User: The target is a PARP-type zinc finger-containing protein from Ascomycota: MPPKKASSATKRKATAATEPTTEPAIDSAVPPPNKRSRTKDPRASHLYTDDNPSTTLHGTGFKDRATALHTLDLVSSRSLTYQFQTINTMLYRARGHAHKTDGINEAIEVFQKWTEGYKSRKAELRSFPLLSKPKVKEYLERYDEGDFGDEGKETEELEGAEAFARMYVELGPRKRLANTLVDEKHPEKEDWEVRRYKQLCGLVKEGKNWETGQLWIDERGRIPTKEHLRLLFWGWSPSKKA

The starting design is a 76-residue minibinder: SKEEEDRIFLELFNEFKKRINNEFDDDEMEELYEKFLKLMKEFMKELKRKKKPYTRETRNEFLDKIDELLEDFRNR

Predicted starting complex, target first:
């Protein structure tokens, strides 16, 4: 059977929590002319902003070396995924720019250098493959129905994991965690991918071997321990039975 | 004008990213961006050489080539 059908499911990364990000902030682009507009409304002059201008990271750009370096700094608290998306987008916009000033060429150098180190930095990250939304939703629903014992909600750690799970199961099919801000008023601060990663790193010691009893009260019934439920709510499990 | 060329580039780049819709991984995206730049360069040269205006018709012809590019990647 010829593989002419798009089998993109086998090539996709499991970051289906992300919608397409049309573009990072556009501070070096020339807005299209508008004969009727005399206002200084930045949104009217930014044809490159996405669906929600208040969540767009402002000040990024490629007009010169200093602006490019500032862009790297502005994205530095976001996930590595977001950093790559933003910097790679800026790189290709700069390379496509018709009027290549010396400043733009210097910005290209900055972004290319950053990009050359990206794969090494990505490889150093710990791996916590994201469980599917239906899987997380299943545990969230069973939790809400009391299936795991309702000894009262108690811990701040579960509260944070629960907040992630409830957000995650409602994300659109292509909305990425890296493009989902924890606080939409502060786009320079962490996104949910960074927060999830930090939390899982704190919950899971590197090299930990998990025994069934640490994960399951009843493995056959898929009734997790409290510790395991917290991991499941962060969208990860060391168990294939999850 | 170079300003108009940059405006056209940004418009088509945004349409390109919208059609990608986070479907491809980092390596695929780098290759797609390189191919996009080549197609854009050829498109702009053709408009200048043939003195064709940038219209909705020429824009749609370019976007058809983008759709073909994306379909080729999906069939790999």
């Amino acid at each position: 059977m010829p593989p002419k059908k798009a089998s993109s499911a086998t090539k996709r990364k499991a970051t289906a929590a992300t919608e397409p990000t049309t573009e990072p902030a556009i501070d070096s682009a020339v807005p299209p002319p508008n004969k009727r507009s005399r206002t200084k409304d930045p949104r009217a002059s930014h044809l490159y902003t996405d669906d929600n201008p208040s969540t767009t990271l402002h000040g990024t750009g490629f007009k010169d070396r200093a602006t490019a370096l500032h862009t790297l700094d502005l994205v530095s608290s976001r996930s590595l995924t977001y950093q790559f998306q933003t910097i790679n987008t800026m790189l290709y916009r700069a390379r496509g720019h018709a009027h290549k000033t010396d400043g733009i060429n210097e910005a290209i150098e900055v972004f290319q250098k950053w990009t050359e180190g990206y794969k090494s930095r990505k490889a150093e990250l710990r791996s916590f493959p994201l469980l599917s939304k239906p899987k997380v939703k299943e545990y969230l629903e069973r939790y809400d129905e009391g299936d795991f014992g309702d000894e009262g909600k108690e811990t701040e750690e579960l509260e944070g994991a629960e907040a992630f799970a409830r957000m995650y199961v409602e994300l659109g099919p292509r909305k990425r965690l890296a493009n989902t801000l924890v606080d939409e008023k502060h786009p320079e601060k962490e996104d949910w991918e960074v927060r999830r990663y930090k939390q899982l790193c704190g919950l899971v010691k590197e090299g930990k071997n998990w025994e069934t009893g640490q994960l399951w009260i009843d493995e056959r019934g898929r009734i997790p321990t409290k510790e395991h439920l917290r991991l499941l709510f962060w969208g990860w499990s060391p168990s294939k039975k999850a | 004008s170079k300003e108009e060329e940059d405006r056209i580039f940004l418009e088509l780049f945004n349409e390109f990213k919208k059609r990608i819709n986070n479907e491809f991984d980092d390596d695929e995206m780098e290759e797609l961006y390189e191919k996009f730049l080549k197609l854009m360069k050829e498109f702009m040269k053709e408009l200048k050489r043939k003195k064709k205006p940038y219209t909705r018709e020429t824009r749609n012809e370019f976007l058809d080539k983008i759709d073909e590019l994306l379909e080729d990647f999906r069939n790999r």

How does it sit?

Model: All structures and outcomes here are computed, not measured. The binder's first two helices lie against the target's helical stretch from Phe84 to Gly96, with the first reaching target His97, Ala98 and His99. The loop between them meets target Arg174 and Arg176.

User: Would the binder mutant p.Lys2Tyr/p.Tyr33Glu/p.Glu34Pro bind better or worse than its parent, the best design so far?

Model: Far worse, in prediction, with no reliable pose. In the parent, Lys2 touches target Ala98 and His99, while Tyr33 and Glu34 meet target Tyr92. Losing a ring and putting proline in helix 2 could both hurt.

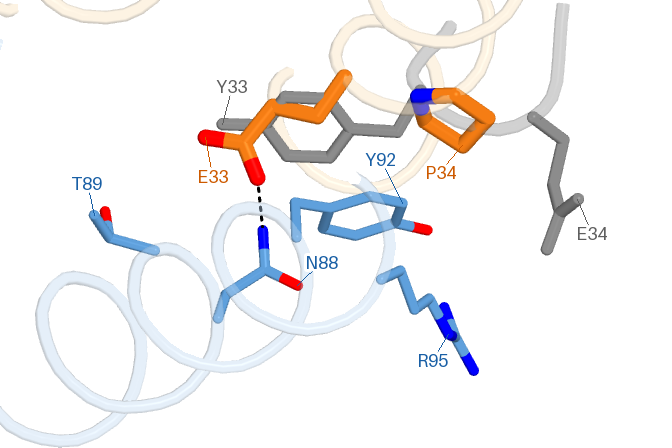
p.Tyr33Glu/p.Glu34Pro near target Asn88, Tyr92 and Arg95, with old side chains gray, new ones orange and target residues blue. Dashes in these pictures mark polar contacts in a single prediction; the text goes by what most predictions agree on, which may be fewer bonds.

User: Tell me whether p.Asp26Glu/p.Glu34Gln/p.Asn75His leaves binding better or worse.

Model: Much worse, as modelled, and the placement is uncertain. Asp26 and Glu34 originally pair with target Lys122 and Arg95; lengthening one and neutralizing the other may disrupt this. Asn75 has no regular contact.

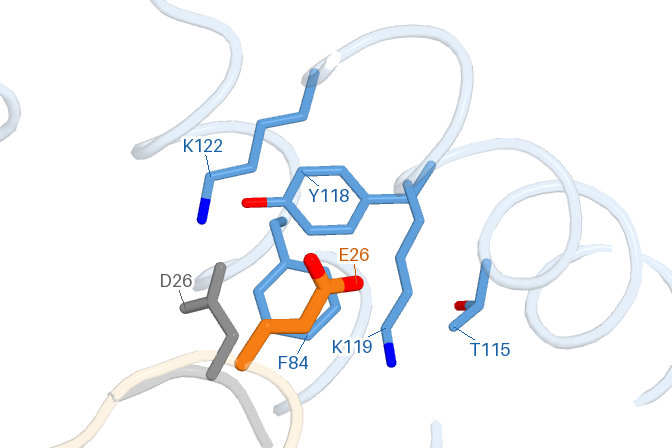
p.Asp26Glu overlaid on the parent's pose, near target Phe84, Tyr118 and Lys122.

User: Briefly: p.Asn22Pro/p.Glu28Ile and binding?

Model: No real predicted effect, though the pose differs. Pro22 loses asparagine's hydrogen bond to target Arg174, keeps the backbone bond to Arg176 and touches Tyr48. Position 28 stays uninvolved, and the parent stands.

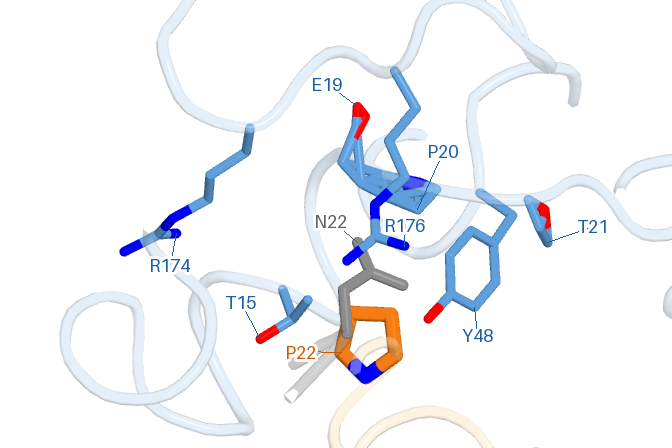
p.Asn22Pro near target Tyr48, Arg174 and Arg176.

User: Is p.Glu30Lys/p.Arg76Lys a favourable change?

Model: No, it is predicted to be very unfavourable, with no credible pose. Glu30 in helix 2 rests on target Phe84, whereas terminal Arg76 has no lasting contact. Lysine may be repelled by nearby target Lys119.

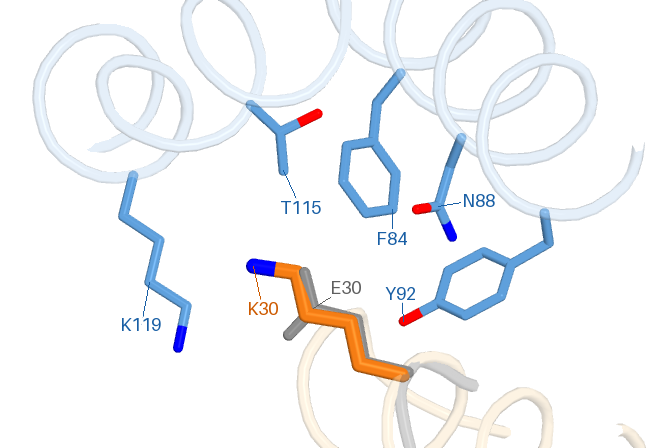
p.Glu30Lys overlaid on the parent's pose, near target Phe84 and Lys119.

User: Rate p.Phe9His/p.Phe13His/p.Arg76Tyr.

Model: Very harmful, the prediction says, and no clear pose emerges. In helix 1, Phe9 covers target Arg93 and Gly96, and Phe13 covers Thr89, Tyr92 and Arg93. Smaller, polar histidines probably fill this surface poorly.

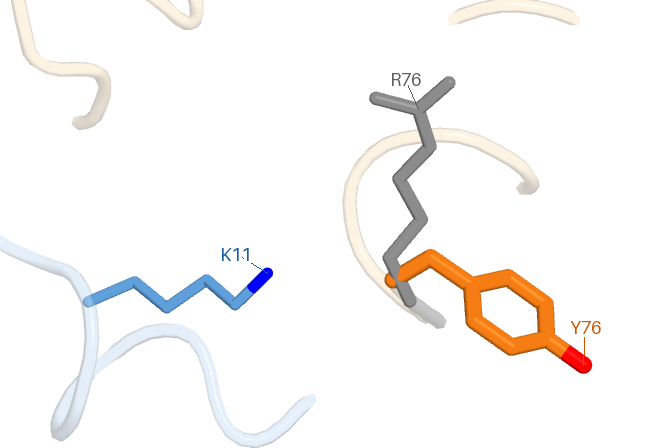
p.Arg76Tyr overlaid on the parent's pose, near target Lys11.

User: Does p.Phe9Ile/p.Phe13Met/p.Glu23Pro weaken or strengthen the grip?

Model: It greatly weakens the predicted grip, leaving the pose unresolved. Positions 9 and 13 stay hydrophobic, so ring shape may matter, but the loop also loses Glu23's salt bridge to target Arg174.

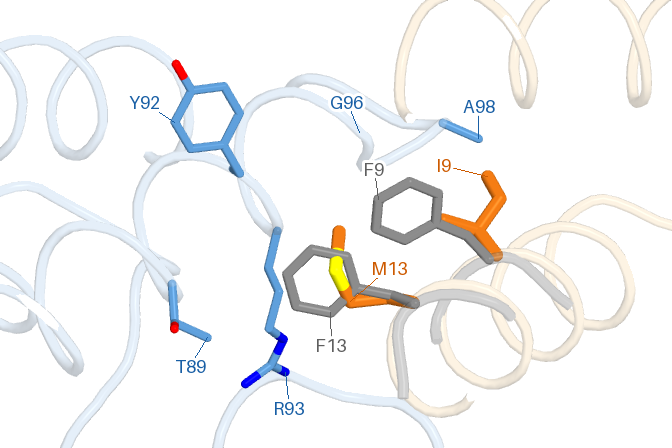
p.Phe9Ile/p.Phe13Met overlaid on the parent's pose, near target Tyr92, Arg93 and Gly96.

User: Would p.Phe24His/p.Glu34Phe bind better or worse?

Model: Far worse, as computed, without a dependable pose. The parent's Phe24 only grazes target Arg176. Phenylalanine at 34 cannot reproduce glutamate's bonds to target Tyr92 and Arg95, which seems the likelier cause.

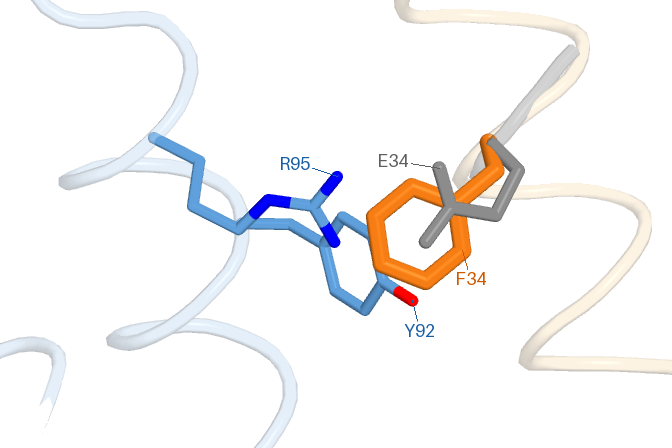
p.Glu34Phe overlaid on the parent's pose, near target Tyr92 and Arg95.

User: Tell me how p.Phe9Arg/p.Asn21Tyr/p.Asp27Glu compares.

Model: Worse, in prediction. In a shifted pose, Arg9 bonds to target Gly96's backbone but leaves Arg93, perhaps through charge repulsion. Tyr21 touches target Pro32 but loses the backbone bond to Arg174, and Glu27 gives up the salt bridge to target Lys119.

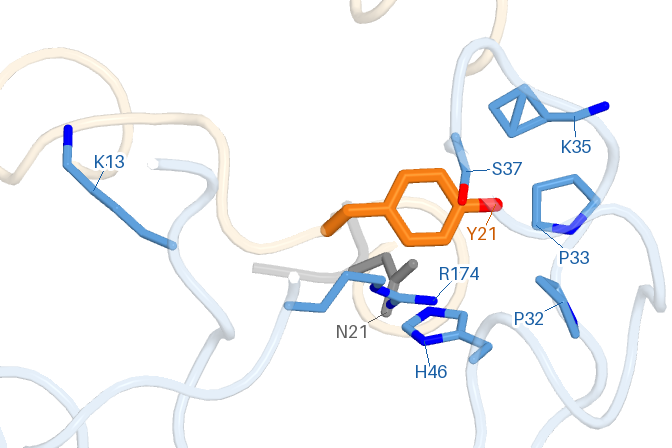
p.Asn21Tyr near target Pro32 and Arg174, with the parent overlaid on the new pose.

User: Briefly: p.Phe9Ile/p.Glu23Asp/p.Asp27Lys?

Model: It impairs predicted binding. The binder sits differently, with Ile9 on target Ala66 and Leu69. The salt bridges to target Arg174 and Lys119 vanish too, so no single cause stands out.

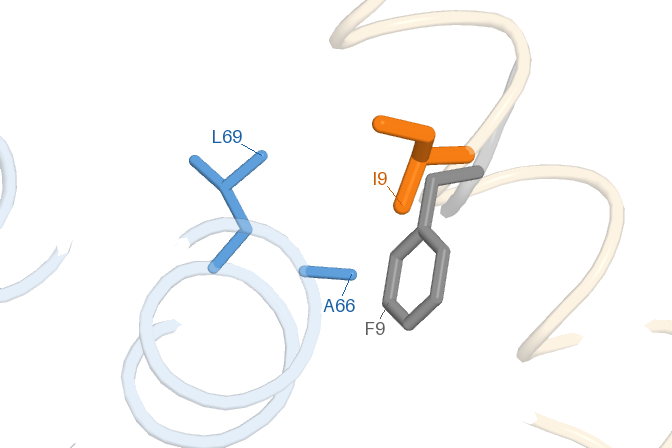
p.Phe9Ile near target Ala66 and Leu69, with the parent overlaid on the new pose.

User: Is p.Glu23Asp/p.Asp25Glu favourable?

Model: Neutral, as modelled, so the parent stays. The pose shifts, and neither loop residue holds a contact. The shorter Asp23 lets go of target Arg174, suggesting that salt bridge is dispensable.

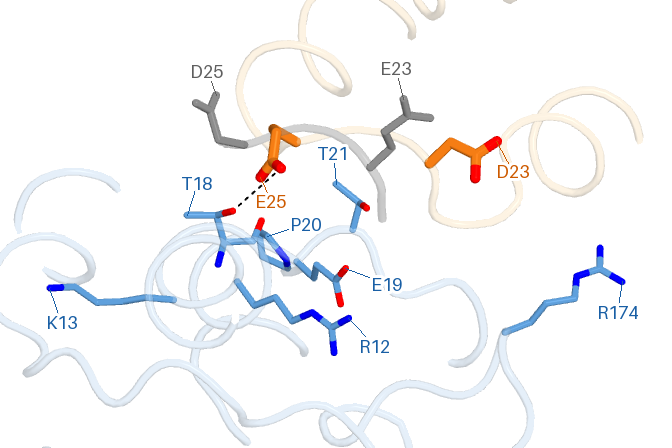
p.Glu23Asp/p.Asp25Glu near target Arg12, Lys13 and Arg174.

User: Rate p.Tyr33Lys/p.Glu34Asp/p.Arg74Phe.

Model: Predicted to be very harmful, with no trustworthy placement. Lysine removes the ring lying on target Asn88 and Tyr92, and aspartate may be too short for Glu34's bonds. Arg74, in helix 3, has no stable contact to lose.

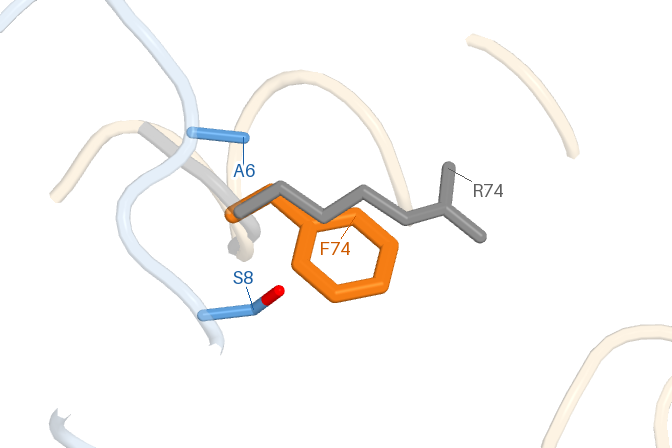
p.Arg74Phe overlaid on the parent's pose, near target Ala6 and Ser8.

User: Does p.Phe9Tyr/p.Glu30Gln weaken or strengthen the grip?

Model: It strengthens the predicted grip, and this mutant becomes the parent. The pose shifts, but Tyr9 keeps a ring on target Arg93 and Gly96 and adds a hydrogen bond to Tyr92's backbone. Gln30 stays on target Phe84 and bonds to Asn88. Either could explain the gain.

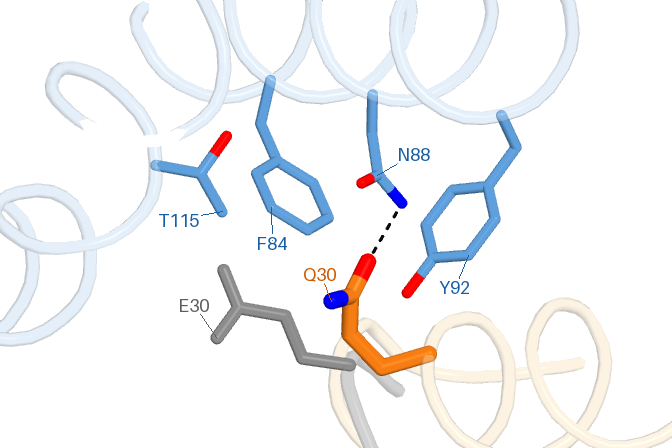
p.Glu30Gln near target Phe84, Asn88 and Tyr92.

User: Would p.Asp6His/p.Glu11Val/p.Ile20Met bind better or worse?

Model: Worse, as computed. His6 still bonds to target His97 but loses aspartate's hold on Ala98. Positions 11 and 20 remain uninvolved. Binder Lys2, Glu5 and Lys17 also lose contacts, suggesting helix 1 loosens.

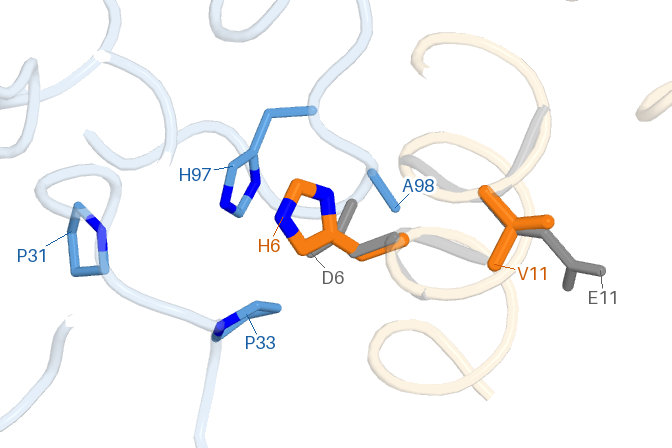
p.Asp6His/p.Glu11Val near target His97 and Ala98, with the parent overlaid on the new pose.

User: Tell me how p.Leu10Glu/p.Ile20Met/p.Tyr33His compares.

Model: Better, in prediction, making it the new parent. Leu10 only brushes target Arg93, whereas Glu10 forms a salt bridge with it and a hydrogen bond to His97. His33 keeps a ring on target Tyr92, switching its hydrogen bond from Thr89 to Asn88. Met20 makes no lasting contact. The pose shifts and the mutations arrive together, so credit is uncertain.

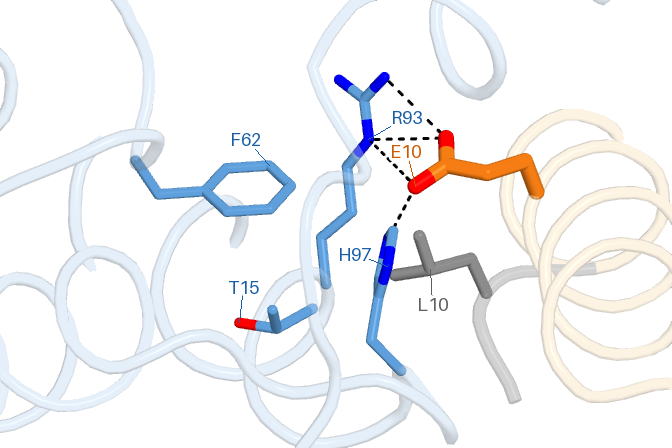
p.Leu10Glu near target Phe62, Arg93 and His97.

User: Briefly: p.Tyr9Phe/p.Glu10Leu/p.His33Phe?

Model: It severely impairs predicted binding. The rings still pack, but these positions lose their polar bonds to the target's Asn88, Tyr92, Arg93 and His97. Hydrophobic contact alone appears insufficient.

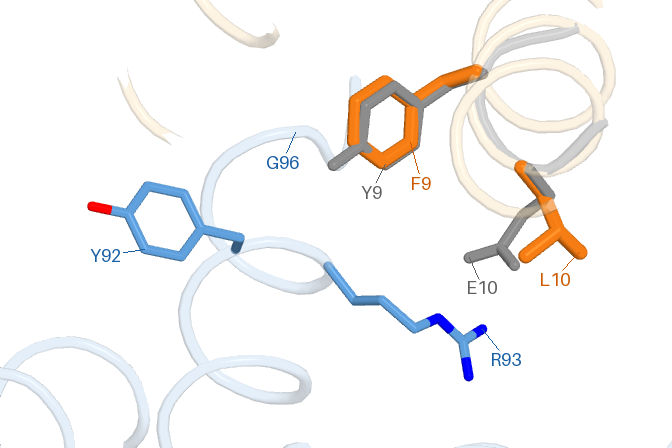
p.Tyr9Phe/p.Glu10Leu near target Tyr92, Arg93 and Gly96, with the parent overlaid on the new pose.

User: Is p.Lys2Glu/p.Glu3Ala/p.Met29Leu favourable?

Model: Neutral in the model, and not carried forward. Glu2 adds a hydrogen bond to target His99 without evident benefit, and position 3 stays free. Leu29 rests on target Phe84 and Gln85, as methionine does.

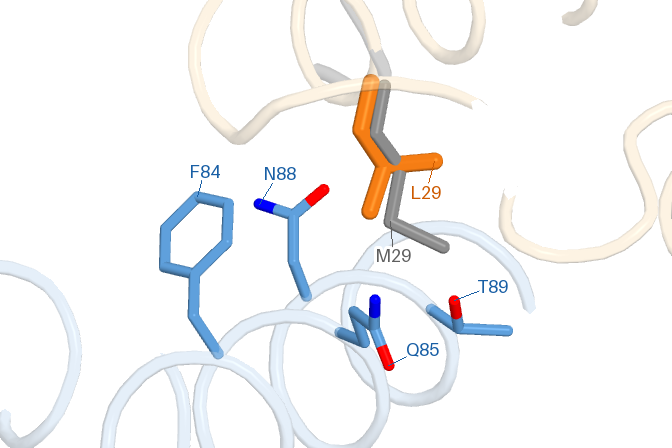
p.Met29Leu near target Phe84 and Gln85.

User: Rate p.Glu11Asn/p.Lys48Gly.

Model: Neutral, most likely, on the prediction, so the parent remains. Neither original residue holds the target. Asn11 just skims target Glu23, and Gly48 stays out of contact.

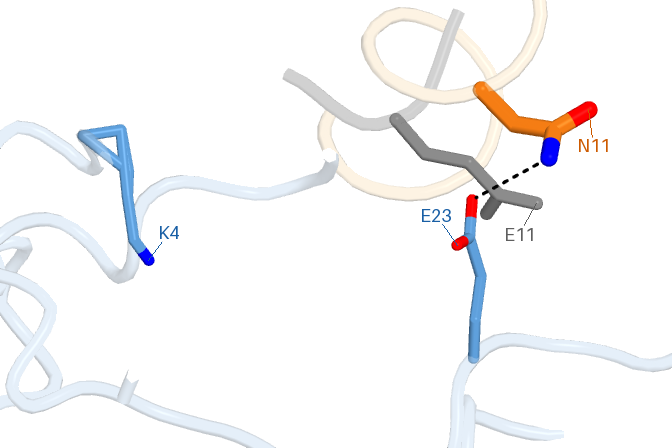
p.Glu11Asn near target Lys4 and Glu23.

User: Does p.Lys17Arg/p.Asp26Gly/p.Asp64Ser weaken or strengthen the grip?

Model: Neither; the predicted grip is essentially unchanged. Gly26 loses aspartate's bonds to target Tyr118 and Lys122. Arg17 adds hydrogen bonds to target Tyr48 and Thr89, and binder Asp25 pairs with target Arg176, possibly compensating. Position 64 is uninvolved.

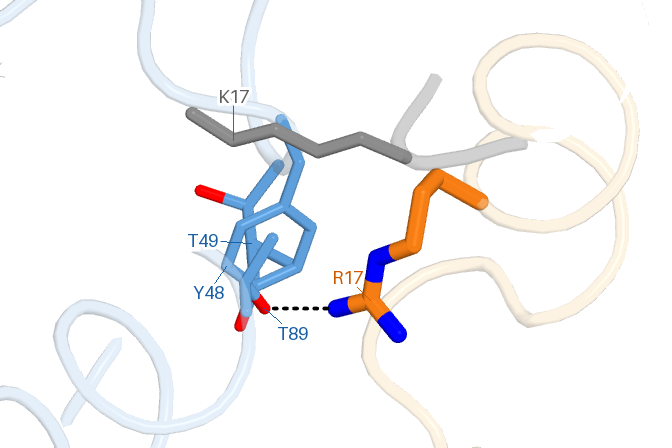
p.Lys17Arg near target Tyr48 and Thr89.

User: Which design is best overall?

Model: The one carrying p.Phe9Tyr/p.Leu10Glu/p.Ile20Met/p.Glu30Gln/p.Tyr33His: SKEEEDRIYEELFNEFKKRMNNEFDDDEMQELHEKFLKLMKEFMKELKRKKKPYTRETRNEFLDKIDELLEDFRNR

It is predicted to bind far better than the start, with a confidently modelled interface.

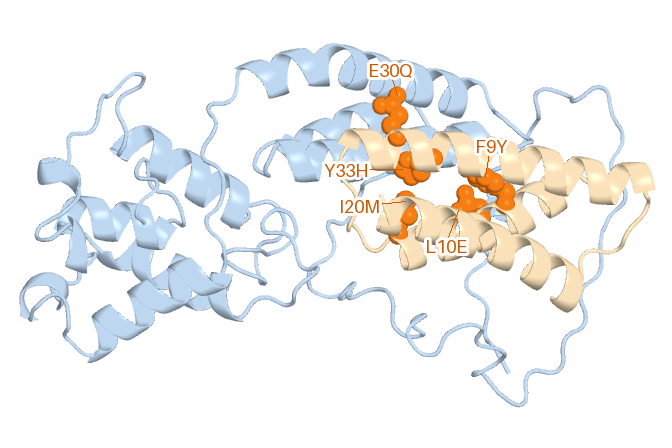
The final complex, with the target pale blue, the binder pale orange and side chains that differ from the start as orange spheres.

User: What does this target want from a binder?

Model: The predictions favour rings and polar bonds along the target's Asn88 to His97 stretch, though no mutation is tested alone. On binder helix 1, that means aromatics at 9 and 13, with Tyr9 bonding to the target backbone, Glu10 facing target Arg93, and Asp6 holding target Ala98. On helix 2, they favour a hydrophobic residue at 29, neutral Gln30, a hydrogen-bonding ring such as His33, and Glu34 against target Tyr92. Binder positions 2, 22 and 23 look more tolerant.

They disfavour losing the rings at 9, 13 or 33, lysine at 27 or 30, and stripping the polar groups from 9, 10 and 33 together. Every mutant that replaces Glu34 is predicted to bind far worse, so it is best kept.